Engineer: The target is glutathione peroxidase: MTEPETTPPVETVAAGDVPPDHLAINPRSPHFDAEKLRRGIGIRFKGVVRNNVEEYCISEGWVRVQAGRTTDRKGNPLTLKLTGPVEAWYEDLGENPPVAKI

The starting nanobody is: QVQLVESGGGLVQAGGSLRLSCAASGSISSINIMGWYRQAPGKERELVAAITSDGSTYYADSVKGRFTISRDNAKNTVYLQMNSLKPEDTAVYYCNFEEFTDYGGDLTEEDYWGKGTPVTVSS

Structure prediction before any mutation:
Amino acid sequence: MTEPETTPPVETVAAGDVPPDHLAINPRSPHFDAEKLRRGIGIRFKGVVRNNVEEYCISEGWVRVQAGRTTDRKGNPLTLKLTGPVEAWYEDLGENPPVAKI
Amino acid sequence: QVQLVESGGGLVQAGGSLRLSCAASGSISSINIMGWYRQAPGKERELVAAITSDGSTYYADSVKGRFTISRDNAKNTVYLQMNSLKPEDTAVYYCNFEEFTDYGGDLTEEDYWGKGTPVTVSS
């Protein structure tokens, strides 16, 4: 009969104290969460830490960043969607925090 | 490296409509913002409308509900449909193309501007 196919062990990243999958700084967004944002959110996008991220989604793999000088009439920046791998962590956890990622 | 060709301006009666076009050619990045600014005599240039490569839009409050920005990514062309025009819309309209390159942490920006197309709205 057929031999069972061996699969590699599924590696599960243990859920630690990590940011949610989707978060936005705009208070009118359904993904806004003031308490989580207050902790500070570190973002790594395509392997590089970024400071200017206004919204991210880890599972969908994108960030929104401020688009230079372009703003709406209320001074809110227009954003650009960049696609790629996203990792996030809370900045209030000090060195080597747990990282949310795929 | 990017060239912009504007068209569609002119003279129109109040309440009328115009459609501006701006075609970008040359080496075009996939991350960009196309838009329209306007400058009336004696005034500062102001942003009228913009549209990002991913389809997000901005409109100045003075034009919301009357103007519509759209783009054709296959032709790298942006359009401004201007309806219900008023004399205060009289200005030179400039196409703007902001091109971005992601250097792994920052977006580097280059700006390109059209020569401007005059729009006059008579009462």
């Amino acid at each position: 009969m057929t031999e069972p196919e061996t699969t590699p062990p599924v590696e599960t990243v243990a859920a630690g104290d990590v940011p949610p999958d989707h978060l936005a700084i705009n208070p009118r967004s359904p993904h806004f969460d003031a308490e989580k944002l207050r902790r500070g959110i570190g973002i790594r996008f395509k392997g590089v830490v970024r400071n200017n991220v206004e919204e991210y989604c880890i599972s969908e793999g994108w960030v929104r960043v401020q688009a230079g000088r372009t703003t709406d009439r209320k001074g809110n920046p227009l954003t650009l969607k960049l696609t790629g791998p996203v990792e996030a962590w809370y900045e209030d956890l000090g060195e080597n925090p747990p990282v949310a990622k795929i | 490296q990017v060239q912009l060709v504007e068209s569609g301006g002119g003279l129109v009666q109040a309440g009328g409509s115009l459609r501006l076009s701006c075609a970008a050619s040359g080496s075009i990045s996939s991350i960009n913002i196309m838009g329209w600014y306007r400058q009336a005599p004696g005034k500062e240039r102001e942003l009228v409308a913009a549209i990002t490569s991913d389809g997000s839009t901005y409109y100045a409050d003075s034009v919301k509900g009357r103007f519509t920005i759209s783009r054709d990514n296959a032709k790298n062309t942006v359009y401004l449909q201007m309806n219900s025009l008023k004399p205060e819309d009289t200005a030179v309209y400039y196409c703007n193309f902001e091109e971005f390159t992601d250097y792994g942490g920052d977006l580097t920006e280059e700006d390109y501007w059209g020569k401007g197309t005059p729009v006059t709205v008579s009462s």

Analyst: All structures and binding effects discussed here are computed predictions, not measurements.

Engineer: Numbering sequentially along each chain, is the binder's Asp54→Pro/Ser56→Arg a neutral change for binding?

Analyst: No, it's predicted to be detrimental, so the starting design stays. In CDR2, Asp54 forms a salt bridge with target Arg64 and rests against Lys81. The variant has no reliable pose. Proline may strain the loop, or the new arginine may repel target Arg64.

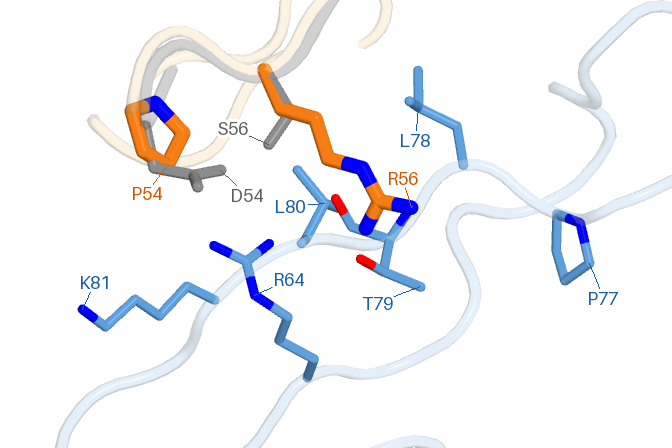
Asp54→Pro/Ser56→Arg overlaid on the earlier pose, with old side chains gray, new ones orange, and target residues, including Arg64 and Lys81, blue. These views use one predicted model apiece and draw its polar contacts as dashes; only those that persist from model to model count as bonds in the text.

Engineer: Is Ile31→Leu/Glu98→Arg an improvement over the starting design?

Analyst: Yes, a large predicted improvement, and both replacements carry forward. In CDR1, Leu31 touches target Leu80 and Leu82 as isoleucine does. In CDR3, position 98 trades its salt bridge with target Arg69 for a hydrogen bond to the backbone of Ala67. That bond may help, but Arg98 also lies against the like-charged Arg69, so the contacts don't fully explain the gain.

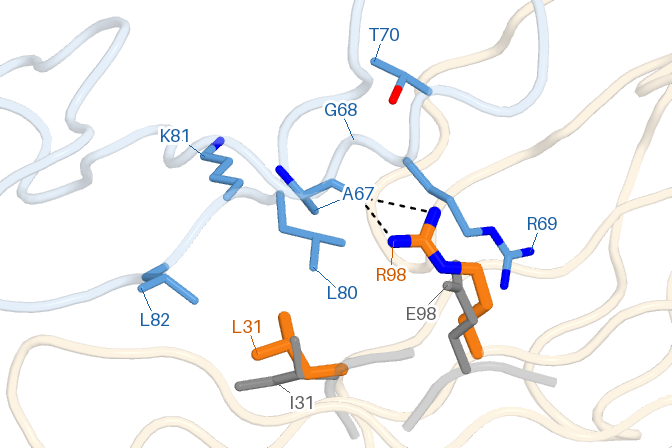
Ile31→Leu/Glu98→Arg with target Ala67, Arg69, Leu80 and Leu82.

Engineer: Label Ser56→Met/Tyr58→Met as gain, loss or neutral.

Analyst: Neutral in the predictions, so it isn't adopted. In CDR2, position 56 exchanges a hydrogen bond to target Arg64 for packing against Leu78 and Thr79. Met58 keeps tyrosine's contact with target Leu78 and adds Thr70, Thr71 and Asp72. The extra packing may only offset the lost bond.

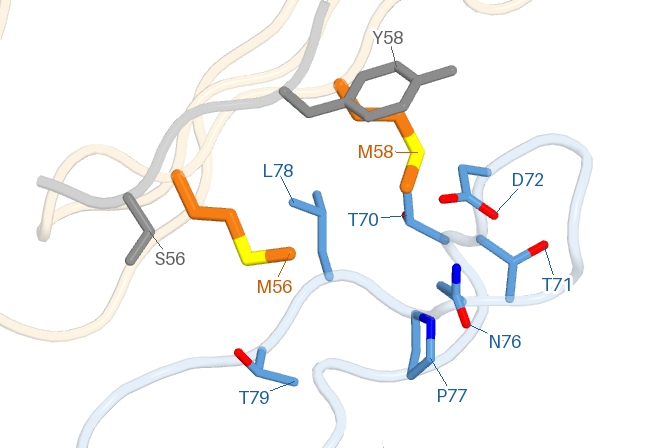
Ser56→Met/Tyr58→Met with target Thr70, Asp72, Leu78 and Thr79.

Engineer: Does Asp54→Gln/Ser56→Met/Tyr58→Met make a better or a worse binder?

Analyst: A better one, as modelled, and it becomes the best design so far. Gln54 gives up the salt bridge to target Arg64, keeps the hydrogen bond to Lys81's backbone and adds contact with Leu80. Both methionines lie against target Leu78. Only Gln54 separates this design from the previous one, so it makes the difference alongside them, perhaps because a longer, uncharged side chain suits this leucine-rich surface.

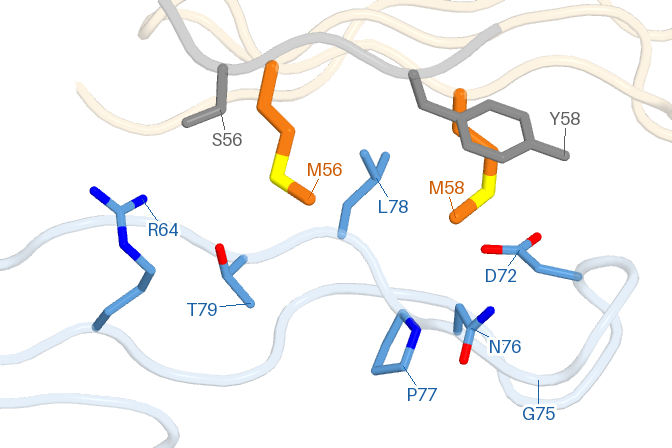
Ser56→Met/Tyr58→Met with target Arg64, Asp72, Pro77, Leu78 and Thr79.

Engineer: Is Ile33→Phe/Asp102→Met/Gly105→Ser neutral?

Analyst: No, it's predicted to be highly detrimental, and it's dropped. No dependable pose emerges. Methionine cannot keep the salt bridge from CDR3's Asp102 to target Arg50, and phenylalanine may be too bulky where CDR1's Ile33 meets target Leu78. Replacing Gly105 could also restrict CDR3.

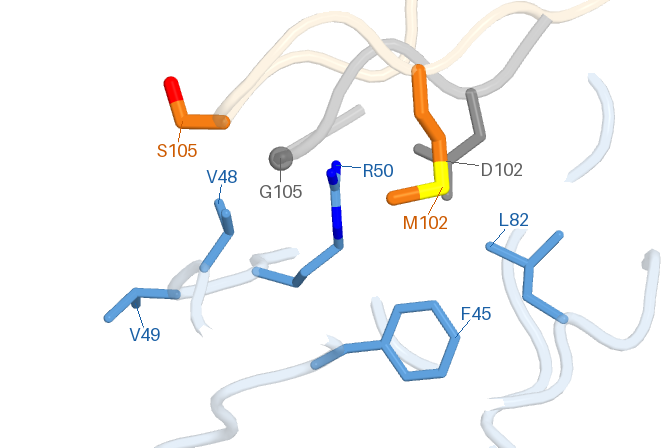
Asp102→Met/Gly105→Ser with target Val48, Val49 and Arg50.

Engineer: Does Thr52→Ala/Met58→Tyr improve on the best design so far?

Analyst: No, it's a computed step backward. Thr52 sits against target Leu78 and Leu80, whereas alanine only grazes Leu80. Tyr58 keeps methionine's contacts with target Pro77 and Leu78 but loses Asp72. Thinner CDR2 packing plausibly outweighs the contacts gained elsewhere.

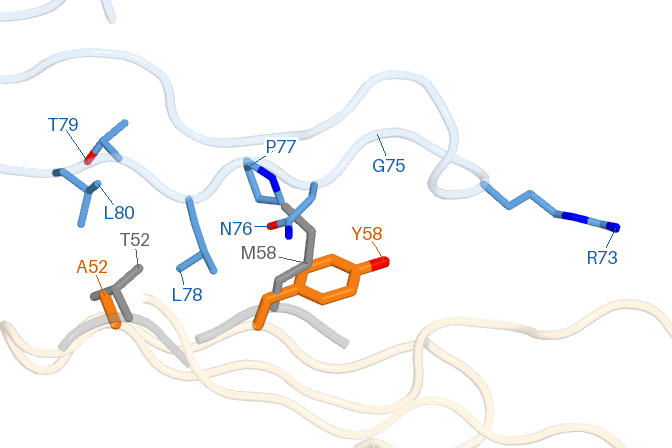
Thr52→Ala/Met58→Tyr with target Pro77, Leu78 and Leu80.

Engineer: Is Leu31→Ile/Thr52→Leu/Leu107→Trp a gain, a loss or neutral?

Analyst: A large predicted loss. All three original residues meet hydrophobic target side chains: Leu31 at Leu82, Thr52 at Leu78 and Leu80, and CDR3's Leu107 at Val65 and Leu82. Bigger residues at 52 and 107 may overcrowd this patch, though the variant can't be placed with confidence.

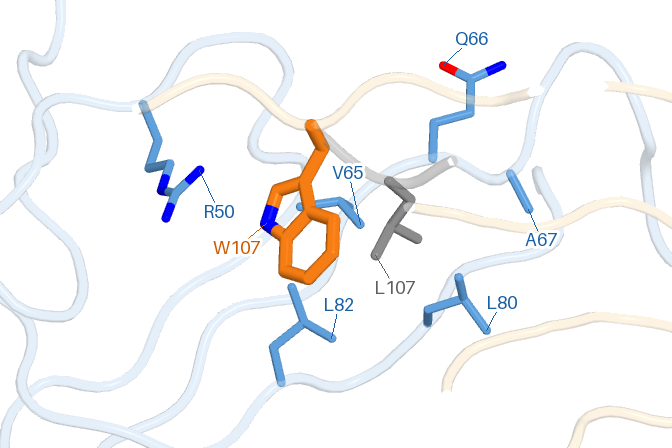
Leu107→Trp with target Val65, Leu80 and Leu82.

Engineer: Is the binder better or worse with Gln54→Asn/Arg98→Tyr/Gly105→Leu?

Analyst: Much worse by prediction, with no trustworthy pose. The shorter asparagine might miss Gln54's bond to the backbone of target Lys81. Arg98 and Gly105 only skim the target in the best design so far, so any harm there may come from bulk or loop shape.

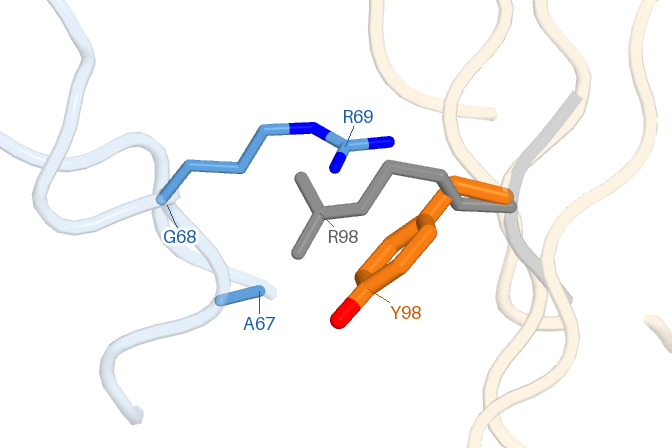
Arg98→Tyr overlaid on the earlier pose, with target Ala67, Gly68 and Arg69.

Engineer: Does Asn96→Phe/Arg98→Lys/Phe100→Trp leave binding unchanged?

Analyst: No, it's expected to be very detrimental. In CDR3, Asn96 has no stable target contact and Arg98 has little, while Phe100 rests on target Ala67 and Leu80. Tryptophan may not fit there, but the variant's placement is too uncertain to show a cause.

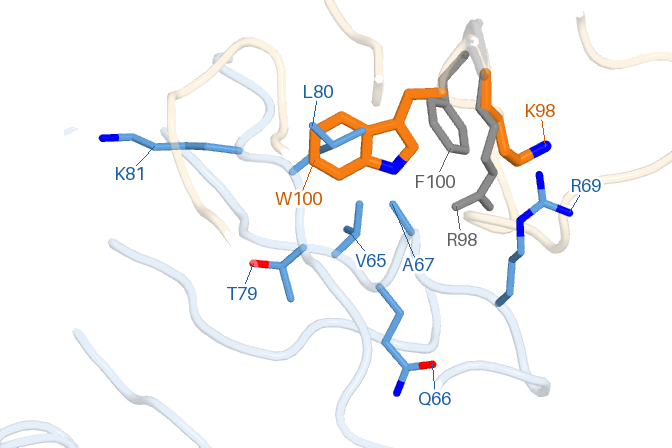
Arg98→Lys/Phe100→Trp overlaid on the earlier pose, with target Ala67, Arg69 and Leu80.

Engineer: Is Ser53→Trp/Asn96→Asp/Arg98→Gly an improvement?

Analyst: No, it's a long step backward in the predictions. The original residues make little contact and the variant has no convincing pose, so contacts don't explain it. Tryptophan might crowd CDR2 near target Leu80, or glycine might loosen CDR3.

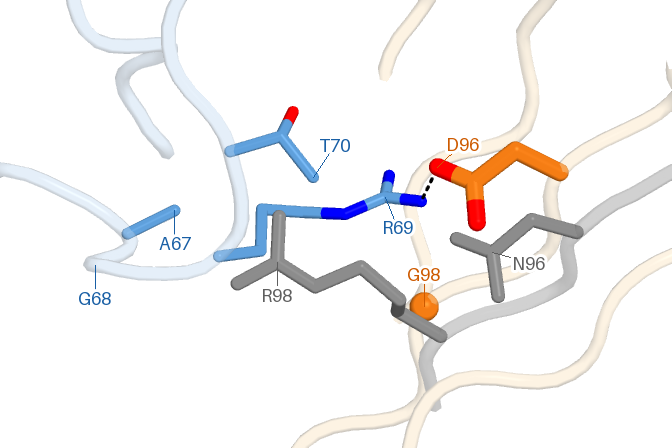
Asn96→Asp/Arg98→Gly with target Ala67 through Thr70.

Engineer: Label Thr57→Val/Arg98→Phe/Gly105→Gln as gain, loss or neutral.

Analyst: A large computed loss. CDR2's position 57 stays marginal, Phe98 settles against target Ala67 and Gly68, and Gln105 brushes target Lys46 and Val48. Meanwhile binder Asp102 switches its salt bridge from target Arg50 to Lys46, and binder Leu107 leaves target Val65. This suggests an unfavorable shift of CDR3.

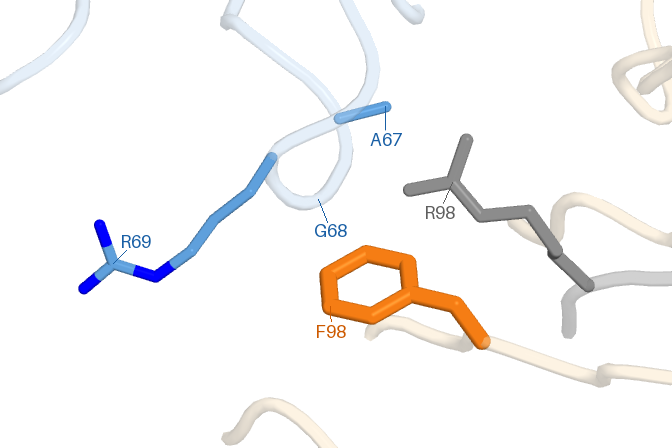
Arg98→Phe with target Ala67, Gly68 and Arg69.

Engineer: Does Thr57→Tyr/Arg98→Trp/Asp111→Glu give a better or a worse binder?

Analyst: A worse one, as modelled. Tyr57 remains peripheral, Trp98 lies against target Gly68 and Arg69, and CDR3's Glu111 gains a salt bridge to that arginine. Yet binder Asp102 again moves from target Arg50 to Lys46, and Leu107 loses target Val65. The new contacts apparently don't repay that disturbance.

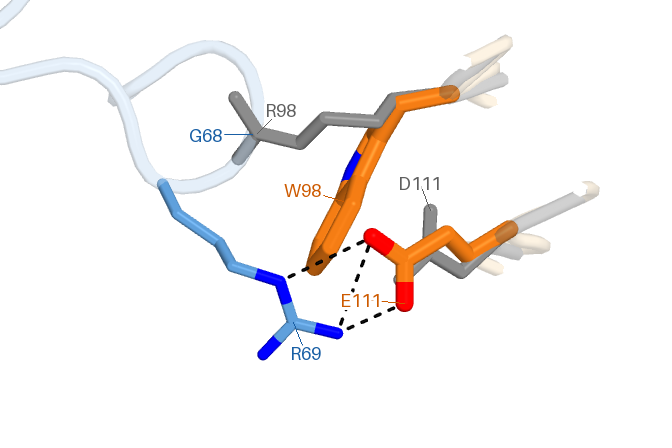
Arg98→Trp/Asp111→Glu with target Gly68 and Arg69, the old binder overlaid on the new pose.

Engineer: Is Thr57→Ile/Met58→Phe/Asp102→Gly a neutral change?

Analyst: No, it's predicted to be strongly detrimental. Ile57 adds little, and Phe58 keeps target Leu78 but trades Asp72 and Pro77 for Gly75 and Asn76. Gly102 forfeits the salt bridge to target Arg50, for which a new backbone hydrogen bond from binder Gly105 may be a poor substitute.

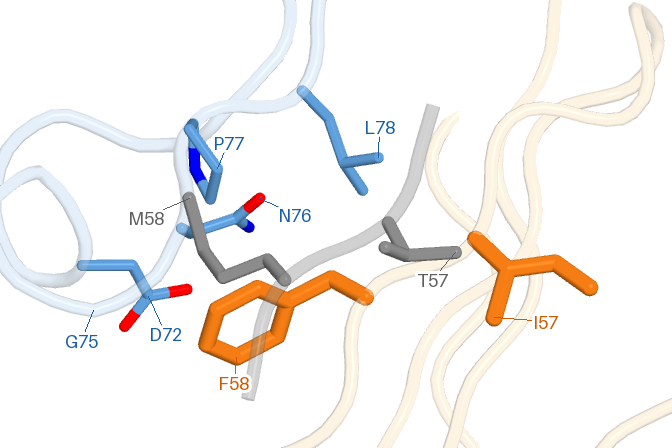
Thr57→Ile/Met58→Phe with target Asp72 and Gly75 through Leu78.

Engineer: Is Thr52→Val/Ser53→Thr/Asp106→Ser an improvement over the best design so far?

Analyst: No, it's a major predicted setback. Val52 keeps target Leu80 but loses Leu78, and position 53 loses its faint touch on Leu80. CDR3's position 106 stays at the fringe of target Arg50, now without a complementary charge. These small contact changes don't readily explain so large a drop.

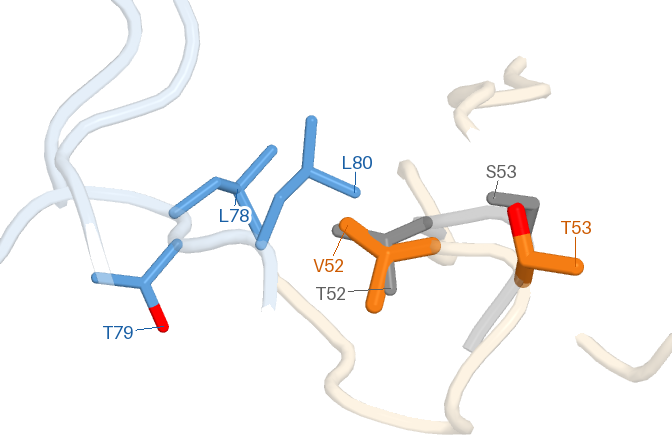
Thr52→Val/Ser53→Thr with target Leu78, Thr79 and Leu80.

Engineer: Gain, loss or neutral for Ile33→Val/Glu99→Gln/Phe100→Tyr?

Analyst: A predicted gain, and all three replacements carry forward. Tyr100 retains the ring's packing against target Ala67 and Leu80 and adds hydrogen bonds to the backbone of Ala67 and Gly68. Val33 has less contact with target Leu78 than isoleucine, and position 99 has no lasting contact either way. Tyrosine's hydroxyl is a plausible contributor, though no design isolates it.

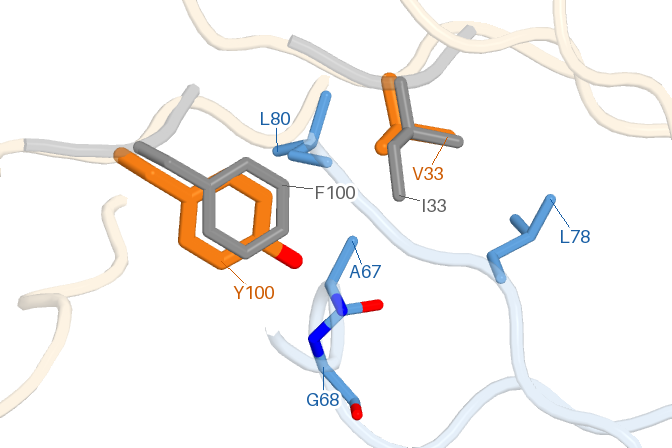
Ile33→Val/Phe100→Tyr with target Ala67, Gly68, Leu78 and Leu80.

Engineer: Does Gly105→Ala/Glu109→Ile make the binder better or worse?

Analyst: Far worse, as computed, so neither is kept. Like glycine, Ala105 only skirts the target loop around Val49, while position 109 loses a glancing contact with target Gly68. The contacts explain little. CDR3 may need glycine's backbone freedom, or Glu109's charge near an arginine-rich surface.

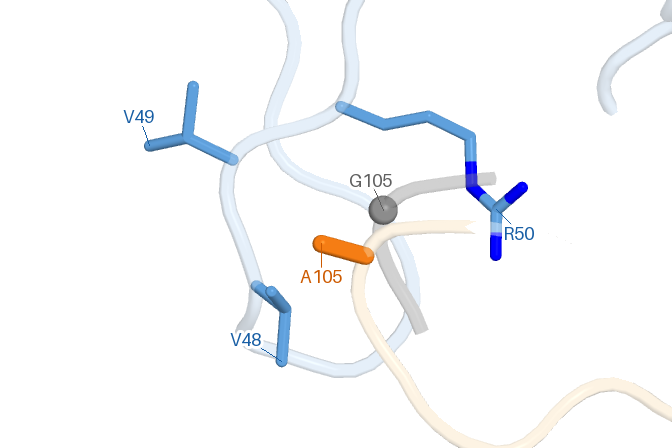
Gly105→Ala with target Val48, Val49 and Arg50.

Engineer: Which design is best overall?

Analyst: The one carrying Ile31→Leu/Ile33→Val/Asp54→Gln/Ser56→Met/Tyr58→Met/Glu98→Arg/Glu99→Gln/Phe100→Tyr. It is predicted to bind far better than the start, with a confidently modelled interface.

Its sequence is: QVQLVESGGGLVQAGGSLRLSCAASGSISSLNVMGWYRQAPGKERELVAAITSQGMTMYADSVKGRFTISRDNAKNTVYLQMNSLKPEDTAVYYCNFRQYTDYGGDLTEEDYWGKGTPVTVSS

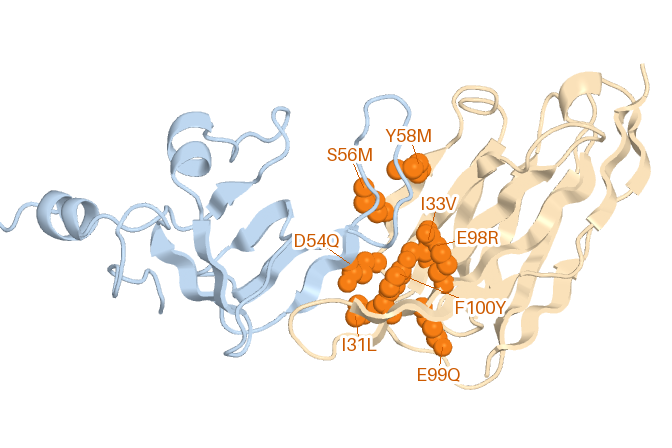
The whole final complex, with the target pale blue, the binder pale orange and side chains that differ from the start as orange spheres.

Engineer: What does this target want from a binder?

Analyst: The predictions favor moderately sized side chains over the target's Val65, Leu78, Leu80 and Leu82, supplied by binder Leu31, Thr52, Met56, Met58 and Leu107. They also favor residues that pack while hydrogen bonding to the target's backbone: Gln54 at Lys81, and Tyr100 at Ala67 and Gly68. Around these, binder Asp102 and framework Asp61 pair with target Arg50 and Arg73 respectively, and binder Arg98 hydrogen bonds to target Thr70.

The predictions argue against replacing binder Thr52, Arg98, Asp102 or Gly105. Every design that does so fares worse, although each carries other replacements too. They also disfavor designs that gain aromatic packing at position 98 while CDR3 loses its hold on target Arg50 and Val65.